# An antibody Fv against a putative pterin-4-alpha-carbinolamine dehydratase

The target is a putative pterin-4-alpha-carbinolamine dehydratase from Nonomuraea.

Target sequence: MWTQHDNEIRRTVEAPDFLTAIRIVDEIAVEAERLNHHPDIDIRWRKLHLVLTTHDAGGLTDLDYRLAEIIDGIAAKHGA

Starting Fv, numbered sequentially along each chain: VH: DVQLQESGPGLVKPSQSLSLTCTVTGYSIKQLRLYNWIRQFPGNKLEWMGYIVFAGNTYYNPSLKSRISITRDTSKNQFFLQLNSVTTEDTATYYCAISLGDTGYWGQGTLVTVSA VL: DIVLTQSPTIMSVSPGEKVTLTCSASSSVNSNAFYWYQQKPGSSPKVWIYSSSNLASGVPARFSGSGSGTSYSLTISSMEAEDAASYFCLQMSSNPFTFGGGTKLELK

This is the structural model for those sequences.
Amino acid sequence: MWTQHDNEIRRTVEAPDFLTAIRIVDEIAVEAERLNHHPDIDIRWRKLHLVLTTHDAGGLTDLDYRLAEIIDGIAAKHGA
Amino acid sequence: DVQLQESGPGLVKPSQSLSLTCTVTGYSIKQLRLYNWIRQFPGNKLEWMGYIVFAGNTYYNPSLKSRISITRDTSKNQFFLQLNSVTTEDTATYYCAISLGDTGYWGQGTLVTVSA
Amino acid sequence: DIVLTQSPTIMSVSPGEKVTLTCSASSSVNSNAFYWYQQKPGSSPKVWIYSSSNLASGVPARFSGSGSGTSYSLTISSMEAEDAASYFCLQMSSNPFTFGGGTKLELK
């Protein structure tokens, strides 16, 4: 699901439709603001290409894991 | 239950390499987490040494980068520390740990003494 | 490197007194990547407060954490004998991850 690419982890989430993809993004945004830690999000119709890293650390931290688990839960909730 | 156990020689001579094993039970080291080595010096100061991630990539404290290597064997559910060219200043209790956050697990620690 | 400074190195407190331990950072730290650890002699460190203010499982309610940016604190509302231990702060906001030097909290 999540794969390692250099100093970051990536996942593609495929939602059932575009409106669901946007709802997933909106829910991710709420959690990202709460953690003060944000993914890169690239929206391609109903596909979300997500990237997590901690730039100041030059790699991964526990924040990346916490947000990855939150994202996985949000995706599962919406049938993705 | 999750358990981490450090093992390896307790005495190492200066200029040689320190090698330790972290054996993990009750938790797969393939899980999406950081797998860390930390040491505690006499006088209780703690230093994060580095981690290996679930995919096998490593990240090291810059102060140790030329001397440190962290590796793993997922089939044995173990990860390893190697520290080269040790001096008496490397005498410390060495810990392995999974995550350092809210669900972190630490080993009991093993003392490594560097002495002629 | 972000330097975390804890002072004093040793603090002696009477039972029932309020305790405040401080940790200052040399530059700003994401408070969600800021932690407090408790360590008793002969044991490994244990996460005590995570994300600067959330109590780890099993931590008594008399403990609290606060802070942001460069200034963080751990408070014990009423000191108990079992609280005597060393306390370390940790940041994982920037590489390398760094611990404070610790404060040994003793019962007077």

Every structure and every effect on binding described here is a computer prediction, not a measurement.

## CDR-H2 and the target's N-terminal region

The first trial, heavy-chain V53T, is favored by the calculation. Valine only grazes target Q4, L60 and Y65, whereas threonine sits against Q4, a strand residue, and hydrogen-bonds to it. Heavy-chain F54 also gains contact with Q4. Threonine has nearly valine's shape, with a hydroxyl replacing a methyl, so the gain probably comes from giving the glutamine a polar partner without adding bulk. This design becomes the current lead.

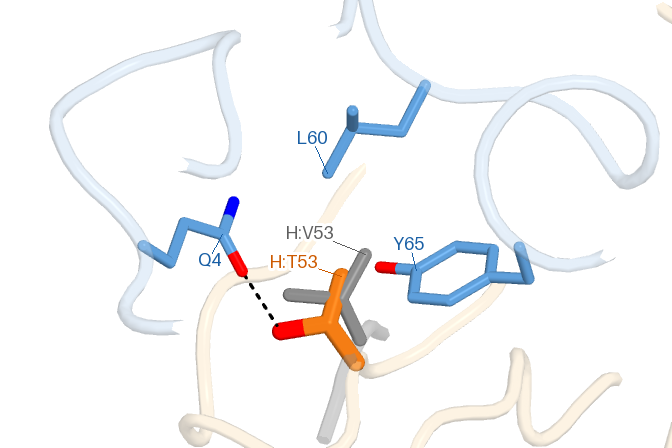
Heavy-chain V53T near target Q4, L60 and Y65, with the old side chain gray, the new one orange and target residues blue. Dashes in these pictures mark polar contacts in a single prediction; the text follows the consensus of the predictions, so the two can differ.

With heavy-chain Y59N, the modelled interface improves. The tyrosine hydrogen-bonds to target Q4, N7 and the D6 backbone, and lies against N7 and G59. The shorter asparagine merely brushes the target loop around G58, at A57 through G59, and heavy-chain F54 loses contact with target T3. These losses do not explain the improvement, a reminder that more hydrogen bonds need not mean a better design. N59 joins T53 in the current lead.

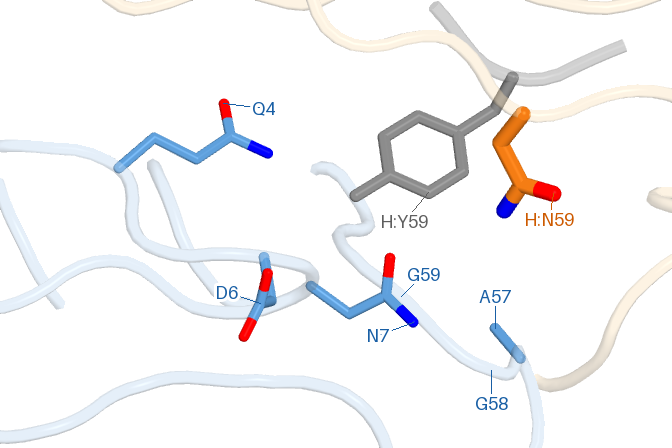
Heavy-chain Y59N with target Q4, D6, N7, A57, G58 and G59.

## CDR-H1 and other contacts around the site

Heavy-chain L32E, in CDR-H1, is disfavored by the calculation. Glutamate still rests against target W2 and Y65, as leucine does, but brings a negative charge close to target D72. Repulsion is a likely cause, along with the cost of shielding a carboxylate from water beside aromatic rings. The current lead keeps leucine.

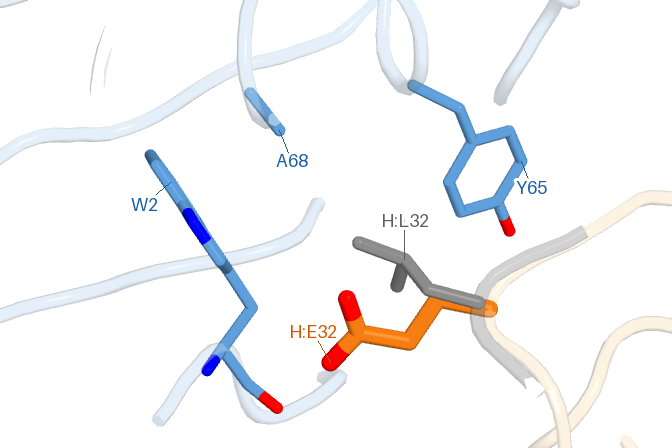
Heavy-chain L32E beside target W2, Y65 and A68.

The next trial pairs heavy-chain N59D with light-chain S94R, in CDR-L3, and the modelled interface deteriorates. Aspartate retains only a faint contact with target A57. Arginine lies against target D56 just as serine does, forming no salt bridge despite the opposite charges. Two charges thus arrive without new partners, which may be costly, but the trial cannot assign the loss to either. Both are dropped.

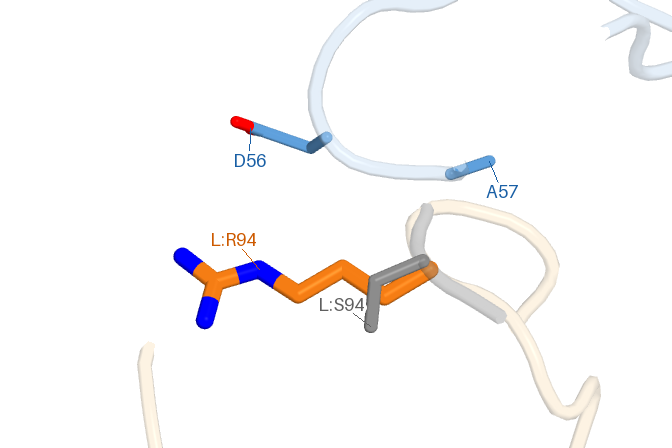
Light-chain S94R near target D56 and A57.

Heavy-chain L32F leaves the modelled interface about as good as before. The ring keeps leucine's contacts with target W2 and Y65 and also reaches I9 and A68. Elsewhere, heavy-chain N59 hydrogen-bonds to the target A57 backbone, and light-chain N95 forms a backbone-to-backbone bond with target D56. Position 32 seems to suit a nonpolar side chain without rewarding extra size, and leucine stays.

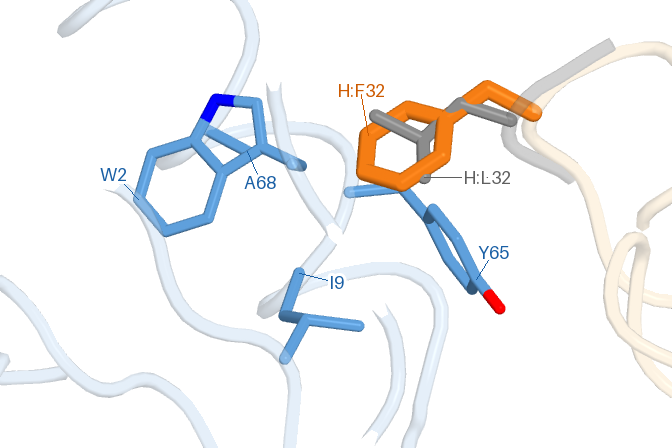
Heavy-chain L32F among target W2, I9, Y65 and A68.

The calculation disfavors heavy-chain R33Q combined with heavy-chain T53V. Arginine forms a salt bridge with E69, on a target helix, while neutral glutamine only skims target D62 and Y65. Valine still contacts target Q4 but cannot hydrogen-bond to it, and heavy-chain F54 loses target I9. Since T53V reverses the first trial's gain, it could account for the decline, leaving the cost of R33Q uncertain. Neither is kept.

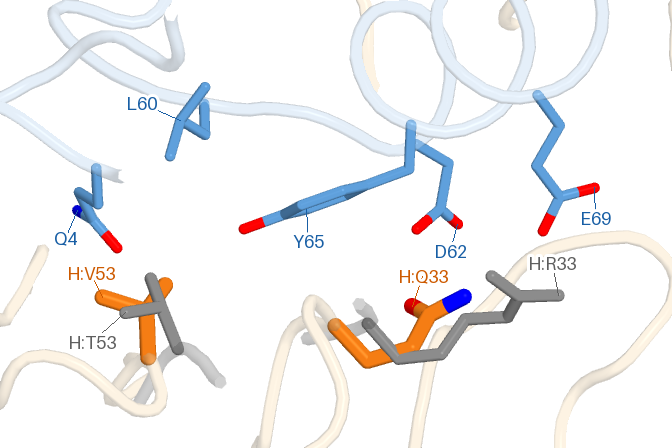
Heavy-chain T53V and R33Q with target Q4, L60, D62, Y65 and E69.

## The aromatic residues of CDR-H2

For heavy-chain F54S, the calculation shows no clear preference. Phenylalanine nestles against target Q4, I9 and Y65, while serine hardly reaches Q4. The neighbors adjust: heavy-chain N57 trades its packing against Q4 for a hydrogen bond and meets target D6, and heavy-chain N59 bonds to the target A57 backbone. Light-chain N32 loses a backbone hydrogen bond to target R66, and light-chain A33 loosens from target L63. The new polar contacts may offset these losses. F54 remains.

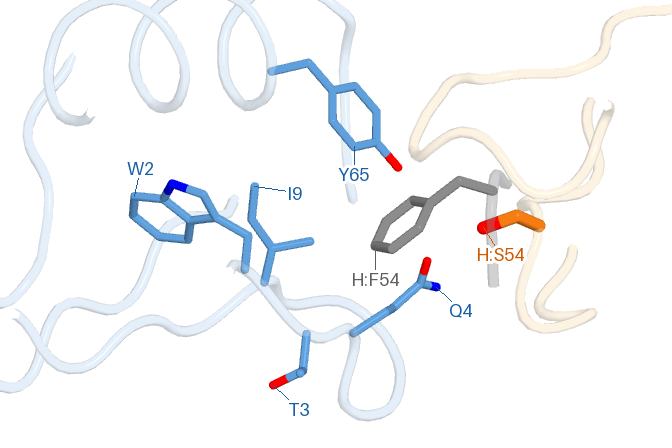
Heavy-chain F54S with target W2, T3, Q4, I9 and Y65.

The modelled interface deteriorates with heavy-chain Y51S. Tyrosine both leans on target L60 and hydrogen-bonds to its backbone. Serine also has a hydroxyl, but makes no lasting contact with the target, and heavy-chain L34 loses its own contact with L60. A side chain this short probably leaves a gap beside the target loop. The current lead retains Y51.

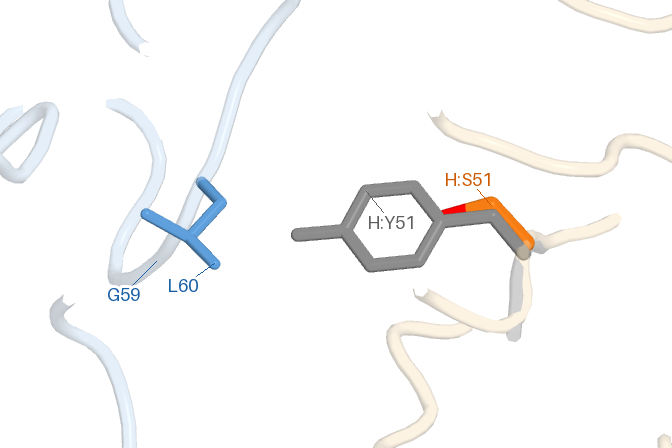
Heavy-chain Y51S next to target G59 and L60.

Heavy-chain F54L is disfavored by the calculation. Like serine, leucine gives up the ring's contacts with target I9 and Y65 and scarcely meets Q4. Heavy-chain N59 again bonds to the target A57 backbone, but heavy-chain N57 now loses its packing against Q4 without gaining a hydrogen bond. That missing compensation may be why leucine fares worse than serine; hydrophobicity alone does not account for the pattern. The change is discarded.

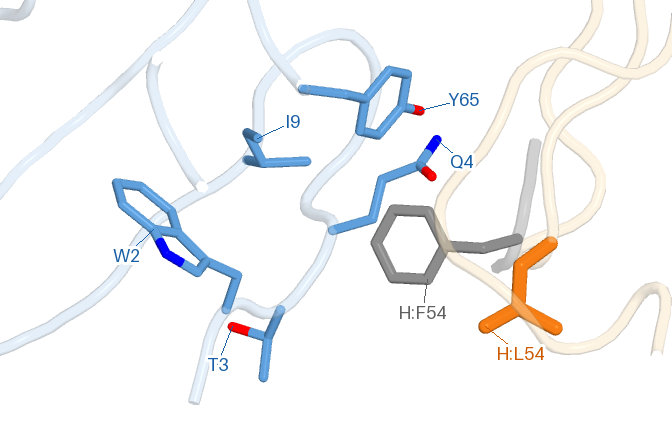
Heavy-chain F54L with target W2, T3, Q4, I9 and Y65.

## The light-chain loops

With light-chain S94I, the modelled interface neither improves nor deteriorates appreciably. Serine sits against target D56, while isoleucine makes only glancing contact with D56 and A57. Light-chain N95 gains hydrogen bonds to the backbones of both, and heavy-chain N59 gains one to that of A57. This polar stretch appears to offer little to a hydrophobic side chain, and S94 stays.

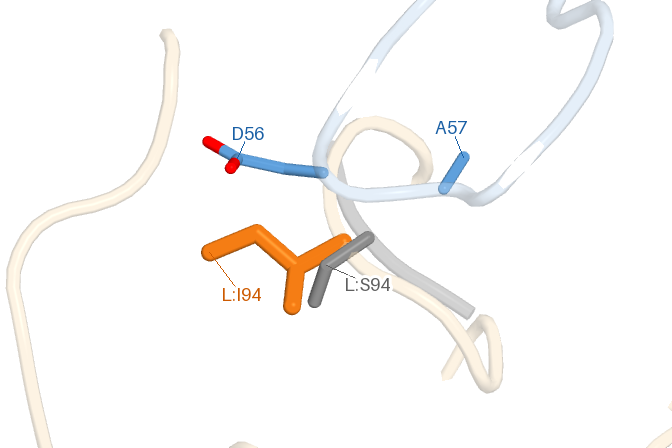
Light-chain S94I near target D56 and A57.

Light-chain A33W in CDR-L1, together with light-chain S51I in CDR-L2, is strongly disfavored by the calculation. In the current lead, alanine fits against target L63 and serine hydrogen-bonds to target R66, both on a helix. The variant cannot be placed reliably on the target, so its contacts are unknown. Tryptophan may be too bulky, and isoleucine has no hydroxyl for R66, but either change or both could be responsible. Neither is carried forward.

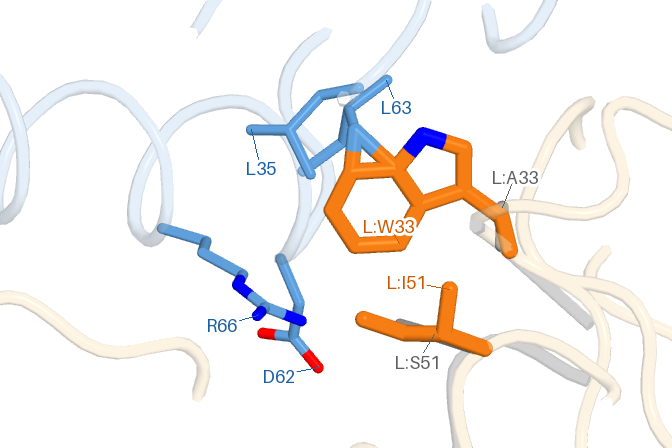
Light-chain A33W and S51I with target L35, D62, L63 and R66.

Two adjacent CDR-L3 changes, light-chain M92S and S93Q, come next, and the modelled interface improves. Methionine lies against target D62, whereas serine at 92 only brushes target T61. Glutamine at 93 keeps the old serine's light contacts with target T54, D56 and A57, and adds T61.

The clearer gains are hydrogen bonds made by other residues: heavy-chain S99 to target D62, light-chain S94 to the target D56 backbone, and heavy-chain N59 to the target A57 backbone. Removing methionine may make room for a polar partner at D62, although neither change is tested alone. Both enter the current lead.

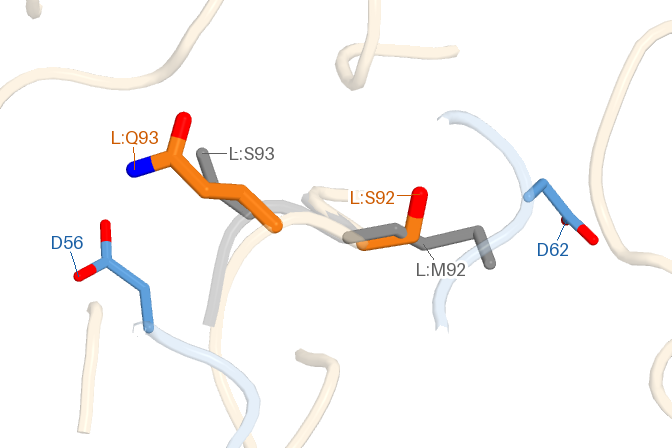
Light-chain M92S and S93Q near target D56 and D62.

## Around target L60, D62 and Y65

Heavy-chain Y51L is neither favored nor disfavored by the calculation. Leucine loses tyrosine's hydrogen bond to the target L60 backbone and keeps only marginal contact with that residue. Heavy-chain F54 slips off target Y65, while light-chain N95 gains a backbone-to-backbone bond with target D56. Given the decline with serine on an earlier lead, filling space at position 51 may matter more than the hydrogen bond. Tyrosine is retained.

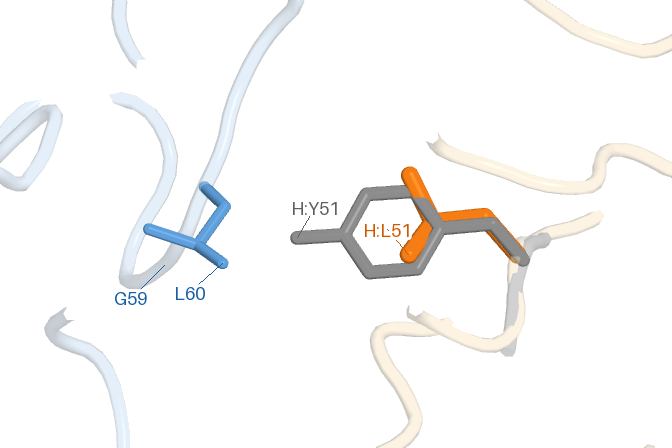
Heavy-chain Y51L next to target G59 and L60.

When heavy-chain R33H accompanies heavy-chain F54L, the modelled interface deteriorates sharply. Histidine, shorter than arginine and mostly neutral, loses the salt bridge to target E69 and just grazes Y65. Leucine again gives up target I9 and Y65. Heavy-chain N57 shifts from target Q4 to D6, and light-chain S94 loses its bond to the target D56 backbone. F54L alone cost less on an earlier lead, suggesting that losing the salt bridge adds to the damage. Both changes are set aside.

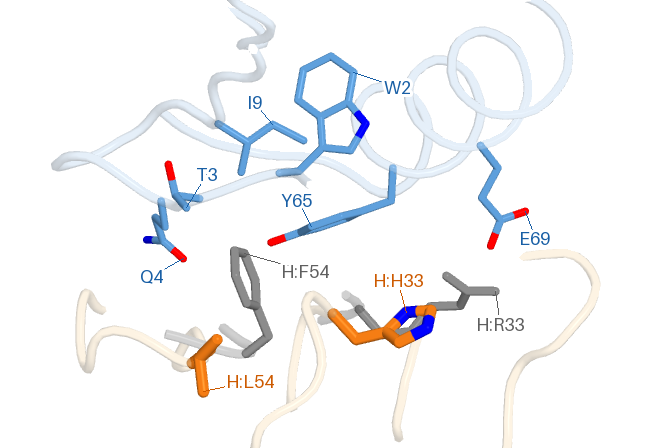
Heavy-chain R33H and F54L with target W2, Q4, I9, Y65 and E69.

The calculation disfavors heavy-chain S99I, in CDR-H3. Serine hydrogen-bonds to target D62, which the isoleucine side chain cannot do. The backbone of heavy-chain L100 also loses its bond to D62, and light-chain S94 loses its bond to the target D56 backbone. L100 gains contact with target Y65 and R66, and light-chain Y35 bonds to D62, but these apparently fail to replace what CDR-H3 offered the carboxylate. S99 stays.

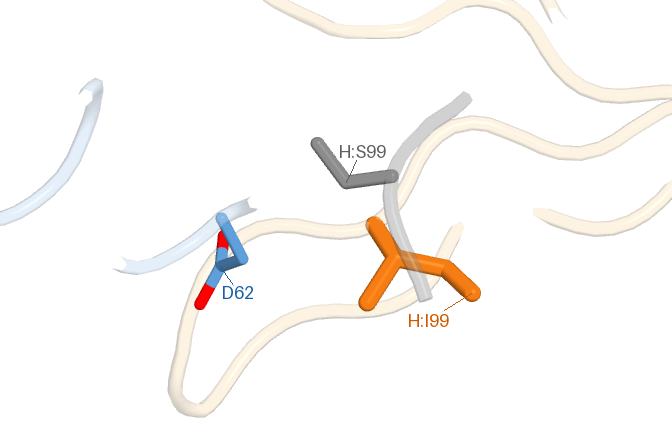
Heavy-chain S99I beside target D62.

Light-chain A33S with light-chain N95H is disfavored by the calculation. Position 33 remains in faint contact with target L63. Histidine keeps asparagine's contact with target A57, reaches G59, and hydrogen-bonds to the A57 and L60 backbones. However, the heavy chain loses the contacts of its L34 with target L60, its N59 with the target A57 backbone and its S99 with target D62. Histidine may be displacing its neighbors, though the pairing prevents a firm attribution. The current lead is unchanged.

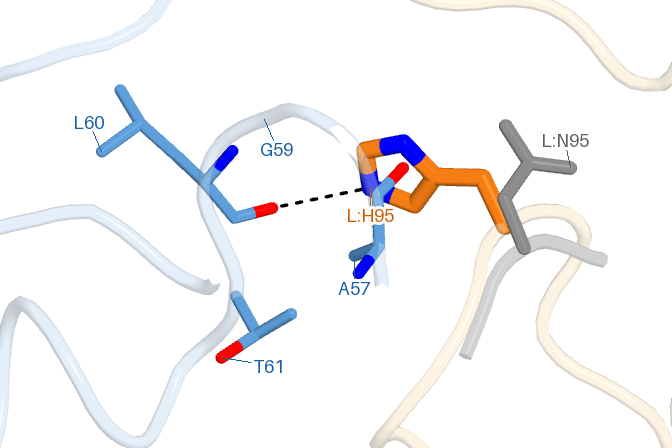
Light-chain N95H with target A57, G59, L60 and T61.

## The complete interface

The best design carries heavy-chain V53T and Y59N with light-chain M92S and S93Q. The calculation strongly favors it over the start, and its interface is predicted with confidence.

Final Fv: VH: DVQLQESGPGLVKPSQSLSLTCTVTGYSIKQLRLYNWIRQFPGNKLEWMGYITFAGNTNYNPSLKSRISITRDTSKNQFFLQLNSVTTEDTATYYCAISLGDTGYWGQGTLVTVSA VL: DIVLTQSPTIMSVSPGEKVTLTCSASSSVNSNAFYWYQQKPGSSPKVWIYSSSNLASGVPARFSGSGSGTSYSLTISSMEAEDAASYFCLQSQSNPFTFGGGTKLELK

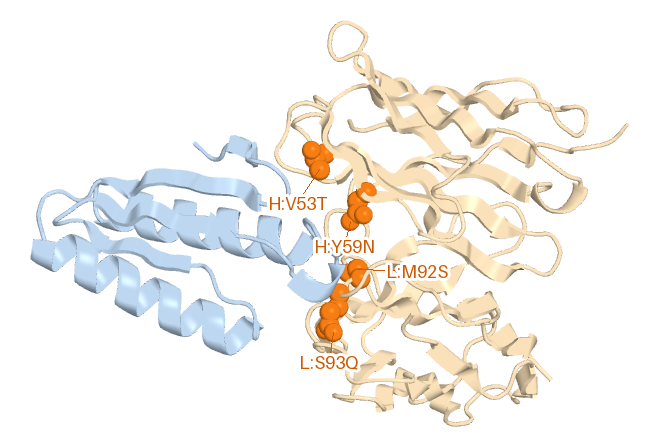
The final complex, with the target pale blue, the binder pale orange and side chains that differ from the start as orange spheres.

## What this target wants from a binder

The predictions favor small hydrogen-bonding side chains at two places: heavy-chain T53 facing target Q4, and heavy-chain S99 facing target D62, supported by the heavy-chain L100 backbone. They also appear to favor heavy-chain R33 opposite target E69, though it is only replaced alongside other changes.

For the nonpolar surface, they favor leucine or phenylalanine at heavy-chain 32, against target W2 and Y65, and tyrosine or leucine at heavy-chain 51, beside target L60. Heavy-chain F54 covers target I9 and Y65; serine is tolerated there, but leucine is disfavored.

Along the target's D56–T61 stretch, the favored design uses neutral polar residues: heavy-chain N59 and light-chain S92, Q93, S94 and N95. Light-chain N30 and N32 bond to the target's R34–N36 backbone, though neither is varied, and light-chain S51 bonds to target R66.

The predictions argue against a negative charge at heavy-chain 32, serine at heavy-chain 51, isoleucine at heavy-chain 99, and enlarging light-chain 33 and 51 together. They also caution against gaining contacts at one position while its neighbors lose theirs.